Point changes in a minibinder against a molybdenum ABC transporter ATP-binding protein

The target was the molybdenum ABC transporter ATP-binding protein from Rhodospirillum rubrum.

Target sequence: MTETAITGQTTGPAEDDSHPHPLRAAALVFGEGDGAGDLLEAFARRLMAQGVRVGGLVQRTEKKCGMRFLVDLESGARFPISQDLGKGSESCTIDAEGMAEATAVLRRALDDPPELLIVNKFGRLECEGEGLAAEALEAMAGGLAVLTTVDRKYLDAFEAVTGGLVARLAVDAEALERWWRSSGSPDRRAE

Starting minibinder, 65 residues: SDDEKKKEIRKRVRELKRLIRKVLPKKEQRLFFKVIFKALRNAKSDELKLKILDIAIKVLKKLSQ

The predicted pose of the binder on its target:
Amino acid sequence: MTETAITGQTTGPAEDDSHPHPLRAAALVFGEGDGAGDLLEAFARRLMAQGVRVGGLVQRTEKKCGMRFLVDLESGARFPISQDLGKGSESCTIDAEGMAEATAVLRRALDDPPELLIVNKFGRLECEGEGLAAEALEAMAGGLAVLTTVDRKYLDAFEAVTGGLVARLAVDAEALERWWRSSGSPDRRAE
Amino acid sequence: SDDEKKKEIRKRVRELKRLIRKVLPKKEQRLFFKVIFKALRNAKSDELKLKILDIAIKVLKKLSQ
């Protein structure tokens, strides 16, 4: 009864049996090394190249220094958020200024909505009800298409806030394309 | 009217609080409250507050199924 979800990556039961999601929202459910952040950014950049207005935040790691930072997709501005290179993966030190800048990016998008809003991930802060969780909810409530990622270890917290109303996707380009075609409207580019 | 929207907001907040206690385990009640009320506090209009409340109530109804 529940075996298909285990063998089919991390899509979870809701994606297989879920009704059409009433929110225009999806999350790539990832584990370590899945490349969710890279897939998310590649998808956003490809849509932008096609003329879709995409806003929000992606996360990058600077190889030379190991700095993690957020990039505002519309302005190109970059905000450091941590320098955690730790092997124990106990949380990084969060840069409060960087998170405030990230929040401001999302708040500006709420005032001037893109066709798709990228929220880099639902992580430790969001699991505790902080970070960008409330802004993402406001965007979804306002009718924006929202795409994020969620680490599998935080999936319970994510589901407690979303109730299965956000599509859960494997870290897979095809799944992401199918979601966009079914929920995002190419016609919005003509507006 | 503005008074009608604020009355409806108060009504939906009461319903939300009732559903949270009925549907969610205690640990998840705190998380849910934190996210929803931060979003409500930050929302710029009563109309957006109503939409946030609608989603929150839908989430809880889905979780109770």
């Amino acid at each position: 009864m529940t075996e298909t979800a285990i063998t089919g990556q991390t899509t979870g039961p809701a994606e297989d049996d879920s009704h059409p999601h009433p929110l225009r929202a999806a999350a790539l459910v990832f584990g370590e090394g899945d490349g969710a952040g890279d897939l998310l950014e590649a998808f956003a950049r490809r849509l932008m190249a096609q003329g879709v207005r995409v806003g929000g935040l992606v996360q990058r790691t600077e190889k030379k220094c190991g700095m993690r930072f957020l990039v505002d997709l519309e302005s190109g501005a970059r905000f450091p958020i941590s320098q955690d290179l730790g092997k124990g993966s106990e949380s990084c030190t969060i840069d409060a200024e960087g998170m405030a800048e990230a929040t401001a990016v999302l708040r500006r998008a709420l005032d001037d909505p893109p066709e798709l809003l990228i929220v880099n991930k639902f992580g430790r802060l969001e699991c505790e009800g902080e970070g960008l969780a409330a802004e993402a909810l406001e965007a979804m409530a306002g009718g924006l298409a929202v795409l994020t990622t969620v680490d599998r270890k935080y999936l319970d917290a994510f589901e407690a806030v979303t109730g299965g109303l956000v599509a859960r996707l494997a870290v897979d380009a095809e799944a992401l394309e199918r979601w966009w075609r079914s929920s995002g409207s190419p016609d919005r580019r003509a507006e | 009217s503005d008074d009608e929207k604020k009355k409806e907001i108060r009504k939906r907040v009461r319903e939300l609080k009732r559903l949270i206690r009925k549907v969610l385990p205690k640990k998840e009640q705190r998380l849910f409250f934190k996210v929803i009320f931060k979003a409500l506090r930050n929302a710029k209009s009563d109309e957006l507050k109503l939409k946030i409340l609608d989603i929150a109530i839908k989430v809880l109804k889905k979780l109770s199924q």

Every structure and effect reported here was computed by a prediction model rather than measured.

1. Predicted binding after Val35Leu was much weaker than for the starting design, the first baseline. Val35, in the binder's second helix, had rested against target Gly129 and Ala133, and with leucine there the model could not place the binder with confidence. Glycine and alanine let a partner come very close to the backbone, so I suspect there was no room for a longer side chain. Valine stayed.

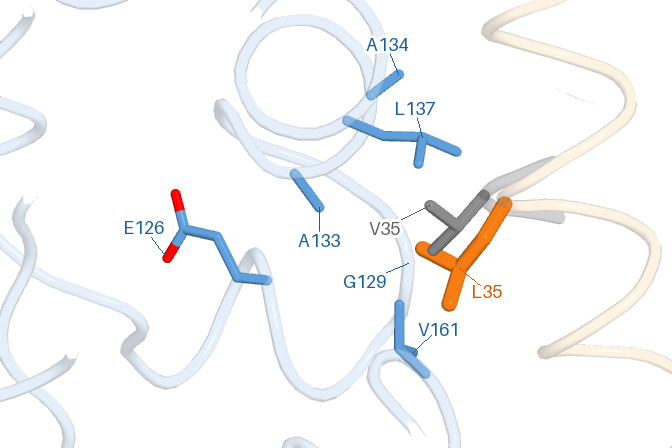
Val35Leu laid onto the baseline pose, with the old side chain gray, the new one orange, and target residues including Gly129, Ala133 and Leu137 blue. Each close-up shows one of several predicted models, with close polar atoms joined by dashes; some don't hold up in repeat predictions, and the text doesn't count them.

2. The way I see it, Leu48Phe was a large loss for modelled binding. Leu48, in the binder's third helix, had touched target Ala141, whereas the phenylalanine lay against target Glu138 and Gly142. On the neighbouring binder helix, Ala39 switched from target Leu137 to Glu138, and binder Ile36 picked up Leu137. The rigid ring may have changed how both helices sat on the target, and it was not kept.

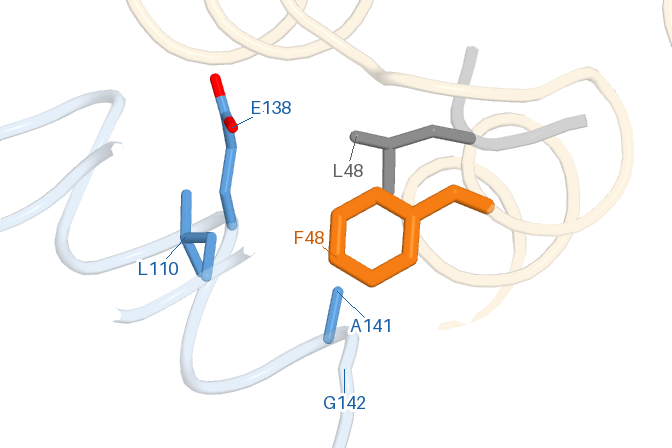
Leu48Phe with target Leu110, Glu138, Ala141 and Gly142.

3. Summary for Leu31Gln: a major setback in predicted binding. From the second helix, binder Leu31 had nestled against target Cys127, Glu128 and Val161, and the mutant gave no reliable complex. Glutamine is about as big as leucine, but its amide needs hydrogen-bond partners once it leaves water. The cysteine and valine side chains probably offered too little in return, and the baseline kept its leucine.

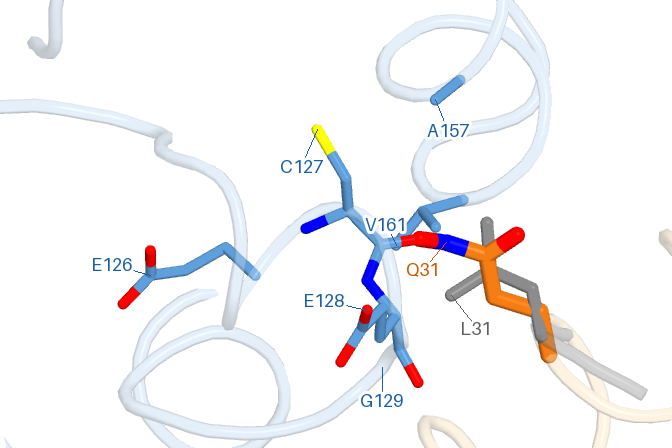
Leu31Gln among target residues including Cys127, Glu128, Ala157 and Val161.

4. With Ile36Lys, binding to the target dropped steeply, per the model. Binder Ile36, also in the second helix, had only grazed target Leu137, yet the lysine mutant had no convincing docked position. So faint a contact hardly explains the drop alone. My guess is that a charge was costly so near the nonpolar Leu137 and Val161 of the target, or that it upset the binder's own packing. The change was dropped.

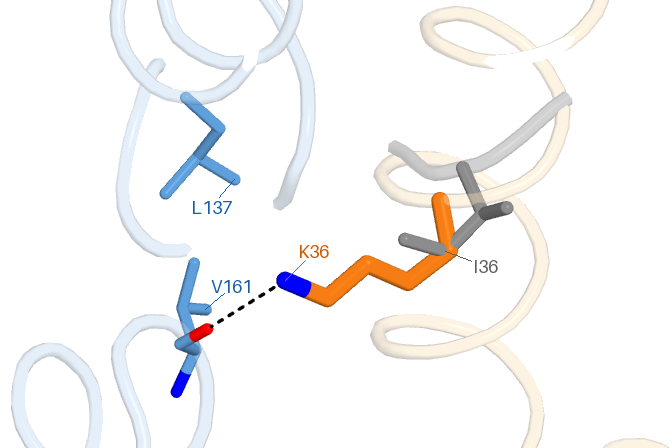
Ile36Lys with target Leu137 and Val161.

5. Computed binding after Asn42Arg was about the same. Binder Asn42, late in the second helix, had leaned on target Arg107. Arginine kept that contact and added a backbone hydrogen bond to it, plus a salt bridge to target Glu135. It also brought its positive charge close to that of Arg107, and binder Lys62 lost touch with target Leu165. The gains and costs plausibly cancelled, and the baseline was unchanged.

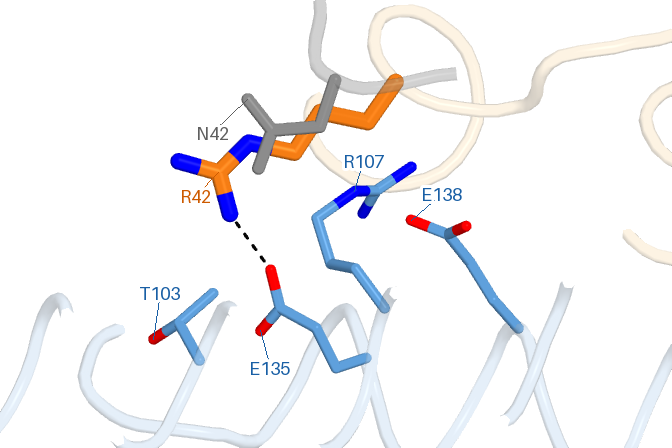
Asn42Arg with target Thr103, Arg107, Glu135 and Glu138.

6. As I read it, Val59Ala was a heavy loss for predicted binding. Binder Val59, in the third helix, had covered target Thr162, Gly163 and Leu165, while alanine reached only Gly163. Binder Ala39, Lys51 and Lys62 also came away from target Leu137, Ala141 and Leu165, respectively. Removing the valine's branches seems to have loosened the fit well beyond the site itself, so valine remained.

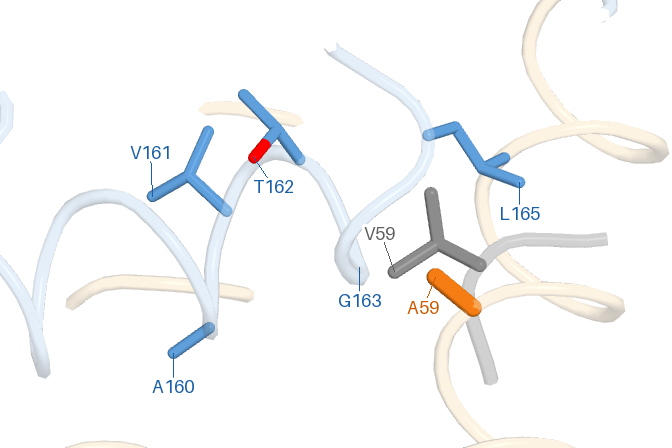
Val59Ala beside target residues including Thr162, Gly163 and Leu165.

7. Summary for Lys58Tyr: a roughly neutral change in the prediction. Binder Lys58, in the third helix, had scarcely reached target Leu165, and tyrosine settled against both Leu165 and target His19. Meanwhile binder Lys62 let go of Leu165, and binder Leu63 of target Gly163. That looked to me like one patch of contact traded for another, and it was not carried forward.

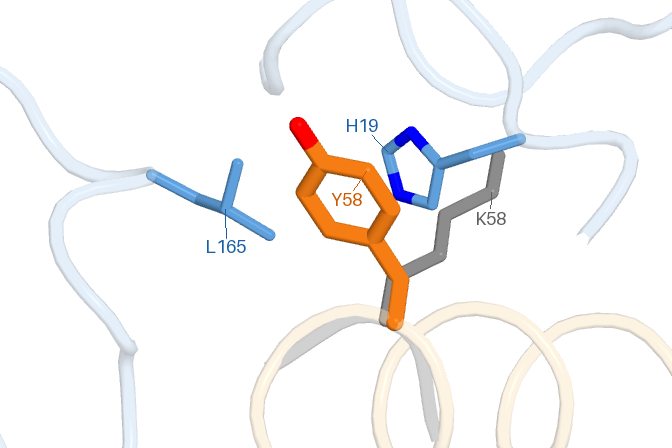
Lys58Tyr with target His19 and Leu165, the baseline binder laid onto the mutant's pose.

8. Lys34Pro was tried, and binding fell sharply, per the model. In the second helix, binder Lys34 had made a salt bridge with target Glu130, hydrogen-bonded to the backbone of target Glu128, and lain along the target loop at Gly129 and Glu130. The mutant could not be docked with any certainty. Proline has neither the charge nor the reach for those interactions, and it also disrupts helices, so either problem could have been responsible. Lysine stayed.

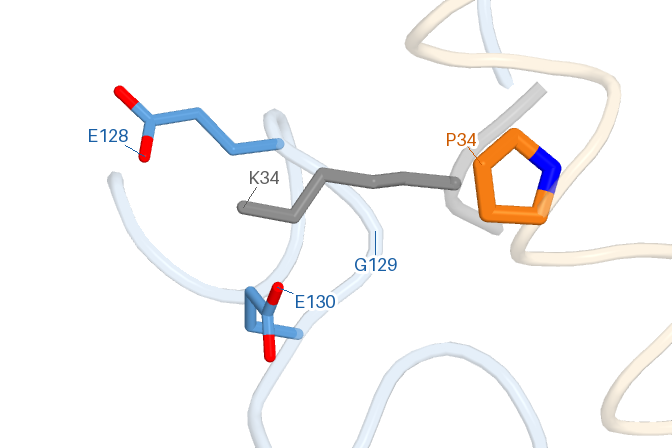
Lys34Pro with target Glu128, Gly129 and Glu130.

9. Modelled binding after Ile52Thr was far weaker. Binder Ile52, in the third helix, had sat against target Ala141, and with threonine no dependable arrangement of the complex emerged. Both side chains branch at the beta carbon, but threonine is shorter and carries a hydroxyl. I infer that nonpolar bulk mattered here, for the interface or for the binder's core. The baseline stood.

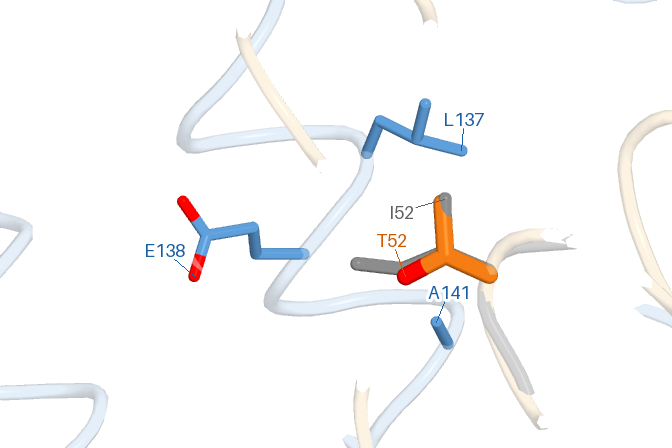
Ile52Thr laid onto the baseline pose, with target Leu137, Glu138 and Ala141.

10. To my eye, Ala39Val was a severe loss for expected binding. Binder Ala39, in the second helix, had met target Leu137 with only a methyl group for a side chain, and the valine mutant's placement was left uncertain. Alanine suits spots where helices pass close together, and valine's branches probably held them apart. Valine is also a poorer helix former. Alanine was retained.

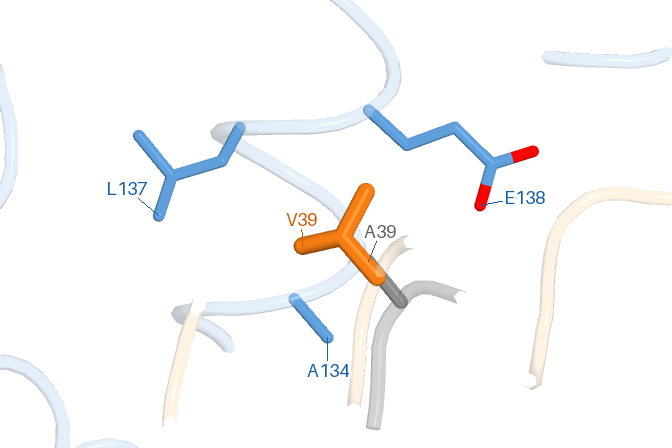
Ala39Val with target Ala134, Leu137 and Glu138.

11. Summary for Ile55Phe: an improvement in predicted binding. Binder Ile55, in the middle of the third helix, had contacted target Leu23 and Ala141. Phenylalanine held on to both and extended to target Leu137 and Leu165. Binder Val35 took over from Ala39 in touching Leu137, while binder Leu48 and Lys51 eased off target Ala141. The ring apparently filled a broad hydrophobic patch that isoleucine had only partly covered, outweighing those losses. This mutant became the baseline.

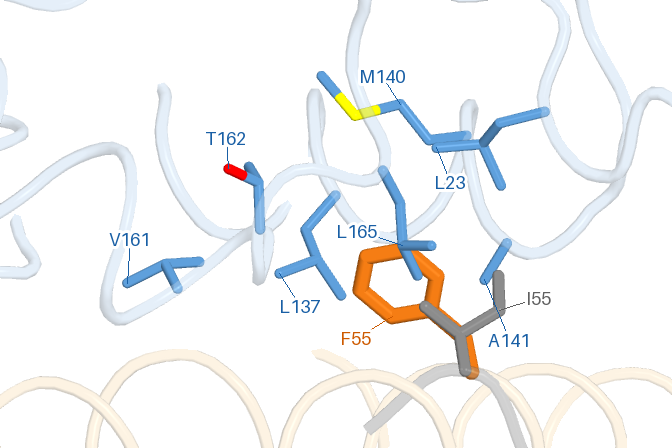
Ile55Phe among target residues including Leu23, Leu137, Met140, Ala141 and Leu165.

12. With Lys51Asn added to the new baseline, binding dropped a long way, per the model. Binder Lys51, in the third helix, had by then only brushed target Ala141 and Gly142, and asparagine still brushed Ala141. The contacts did not explain the result. Asparagine is less at home in a helix than lysine, which is one possible cause. The change was discarded.

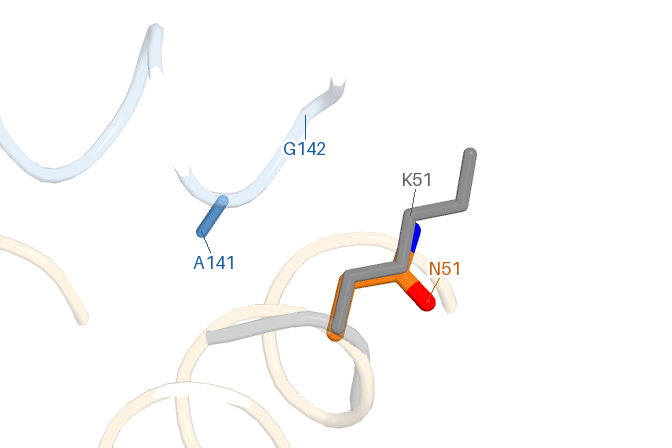
Lys51Asn with target Ala141 and Gly142.

13. Predicted binding after Asp46Leu was weaker. At this position, near the start of the binder's third helix, neither residue made lasting contact with the target, although the distant binder Lys62 lost target Leu165. Aspartate often stabilizes the first turn of a helix, where its negative charge complements exposed backbone amides, so the effect may have come through the binder's own structure. Aspartate was kept.

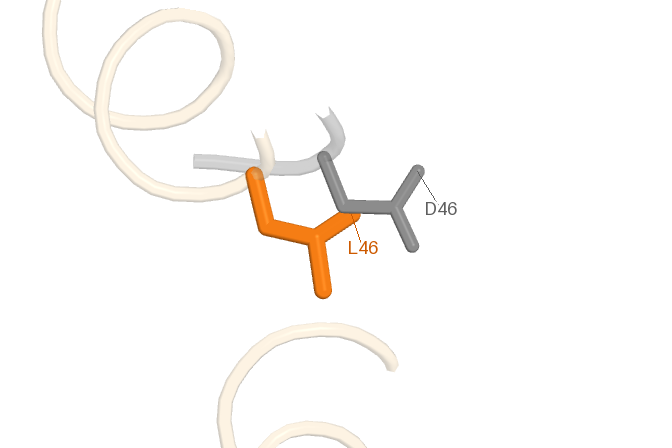
Asp46Leu, with no target residue near enough to be drawn.

14. The way I see it, Leu48Arg was a gain for modelled binding. In this baseline, binder Leu48 had rested on target Glu138. Arginine reached instead to target Leu110, lying against it and hydrogen-bonding to its backbone, and formed a salt bridge with target Asp111. Binder Ile52 shifted from target Ala141 to Glu138, and binder Phe55 added target Met140. Unlike the phenylalanine tried here in the starting design, arginine is flexible and has a charged tip, and its polar interactions presumably outweighed the repulsion from nearby target Arg107. The change joined Ile55Phe in the baseline.

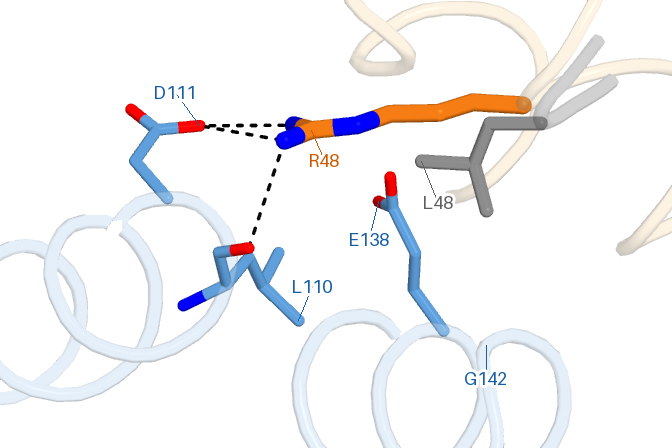
Leu48Arg with target Leu110, Asp111, Glu138 and Gly142.

15. Summary for Lys62Arg: essentially neutral for computed binding. Binder Lys62, near the end of the third helix, had lain against target Leu165. Arginine did the same and added a hydrogen bond to the backbone of target Gly163. A hydrogen bond at the rim of an interface competes with water, which may be why it bought so little. The baseline kept lysine.

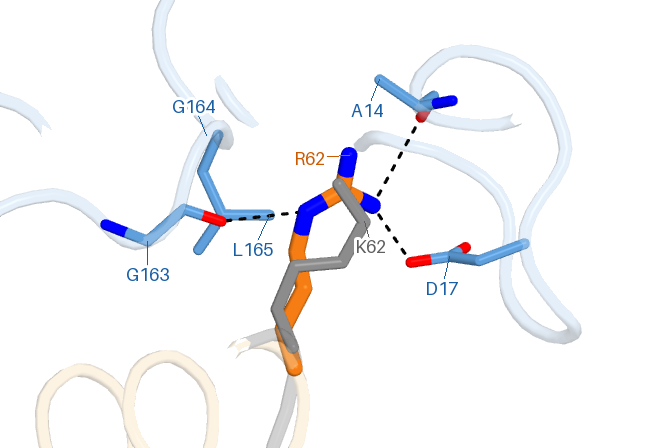
Lys62Arg with target residues including Asp17, Gly163 and Leu165.

16. Ala39Ile was tried, and binding to the target plunged, per the model. Binder Ala39 had by this point been touching target Ala134, and isoleucine reached target Leu137 and Glu138 as well. Along the same helix, however, binder Glu28, Val35 and Ile36 lost target Ala160, Ala133 and Leu137, respectively. Taken with Ala39Val, this suggested that a branched side chain here acted as a wedge, gaining local contact at its neighbours' expense. Alanine stayed again.

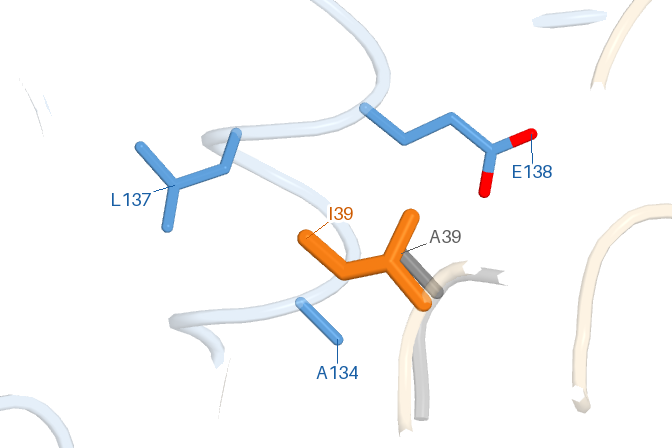
Ala39Ile with target Ala134, Leu137 and Glu138.

17. Expected binding after Val59Met was much weaker. Binder Val59 had been contacting target Thr162 and Gly163. Methionine kept these and added target Leu165, while binder Lys58 lost its own contact with Leu165. That small exchange did not account for so large a drop. Since alanine had also fared badly, I suspect the site needed a compact side chain of just about valine's size. The change was not kept.

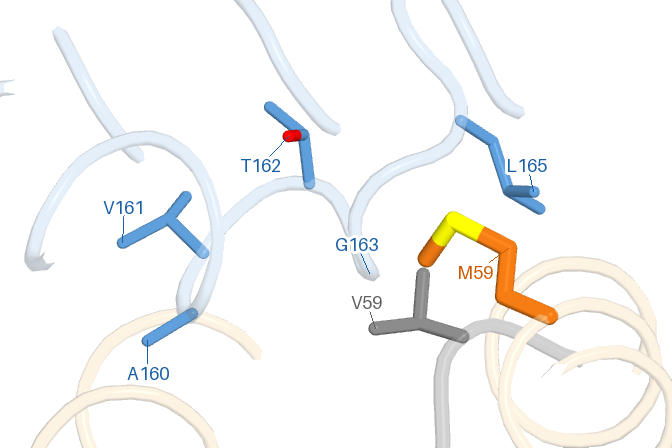
Val59Met beside target residues including Thr162, Gly163 and Leu165.

The best design overall was Leu48Arg+Ile55Phe, which gave a confidently modelled interface and was predicted to bind far better than the starting design.

Final sequence: SDDEKKKEIRKRVRELKRLIRKVLPKKEQRLFFKVIFKALRNAKSDERKLKILDFAIKVLKKLSQ

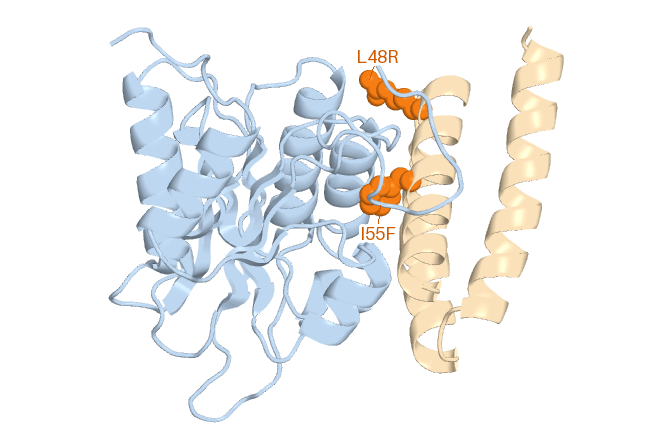
The whole final complex, with the target pale blue, the binder pale orange, and the side chains of Leu48Arg+Ile55Phe as orange spheres.

For this target, the predictions favored a nonpolar centre built from the binder's second and third helices. They preferred an aromatic ring at binder position 55, spread over target Leu23, Leu137, Met140 and Ala141. Around it they favored aliphatic side chains at binder Leu31, Ile36 and Ile52, where each polar or charged replacement did much worse. Size appeared tightly limited elsewhere on the binder: valine rather than leucine at 35, alanine rather than a branched residue at 39, and valine rather than alanine or methionine at 59.

Around that centre, the predictions favored long, positively charged side chains that paired a salt bridge with a hydrogen bond to the target's backbone. Binder Lys34 did this with target Glu130 and Glu128, and binder Arg48 with target Asp111 and Leu110. Extra contacts alone were not enough, since those gained at binder positions 42, 58 and 62 made little difference. The predictions also argued against proline at 34, phenylalanine at 48, and treating binder Asp46 or Lys51 as free to change just because they made little or no contact with the target.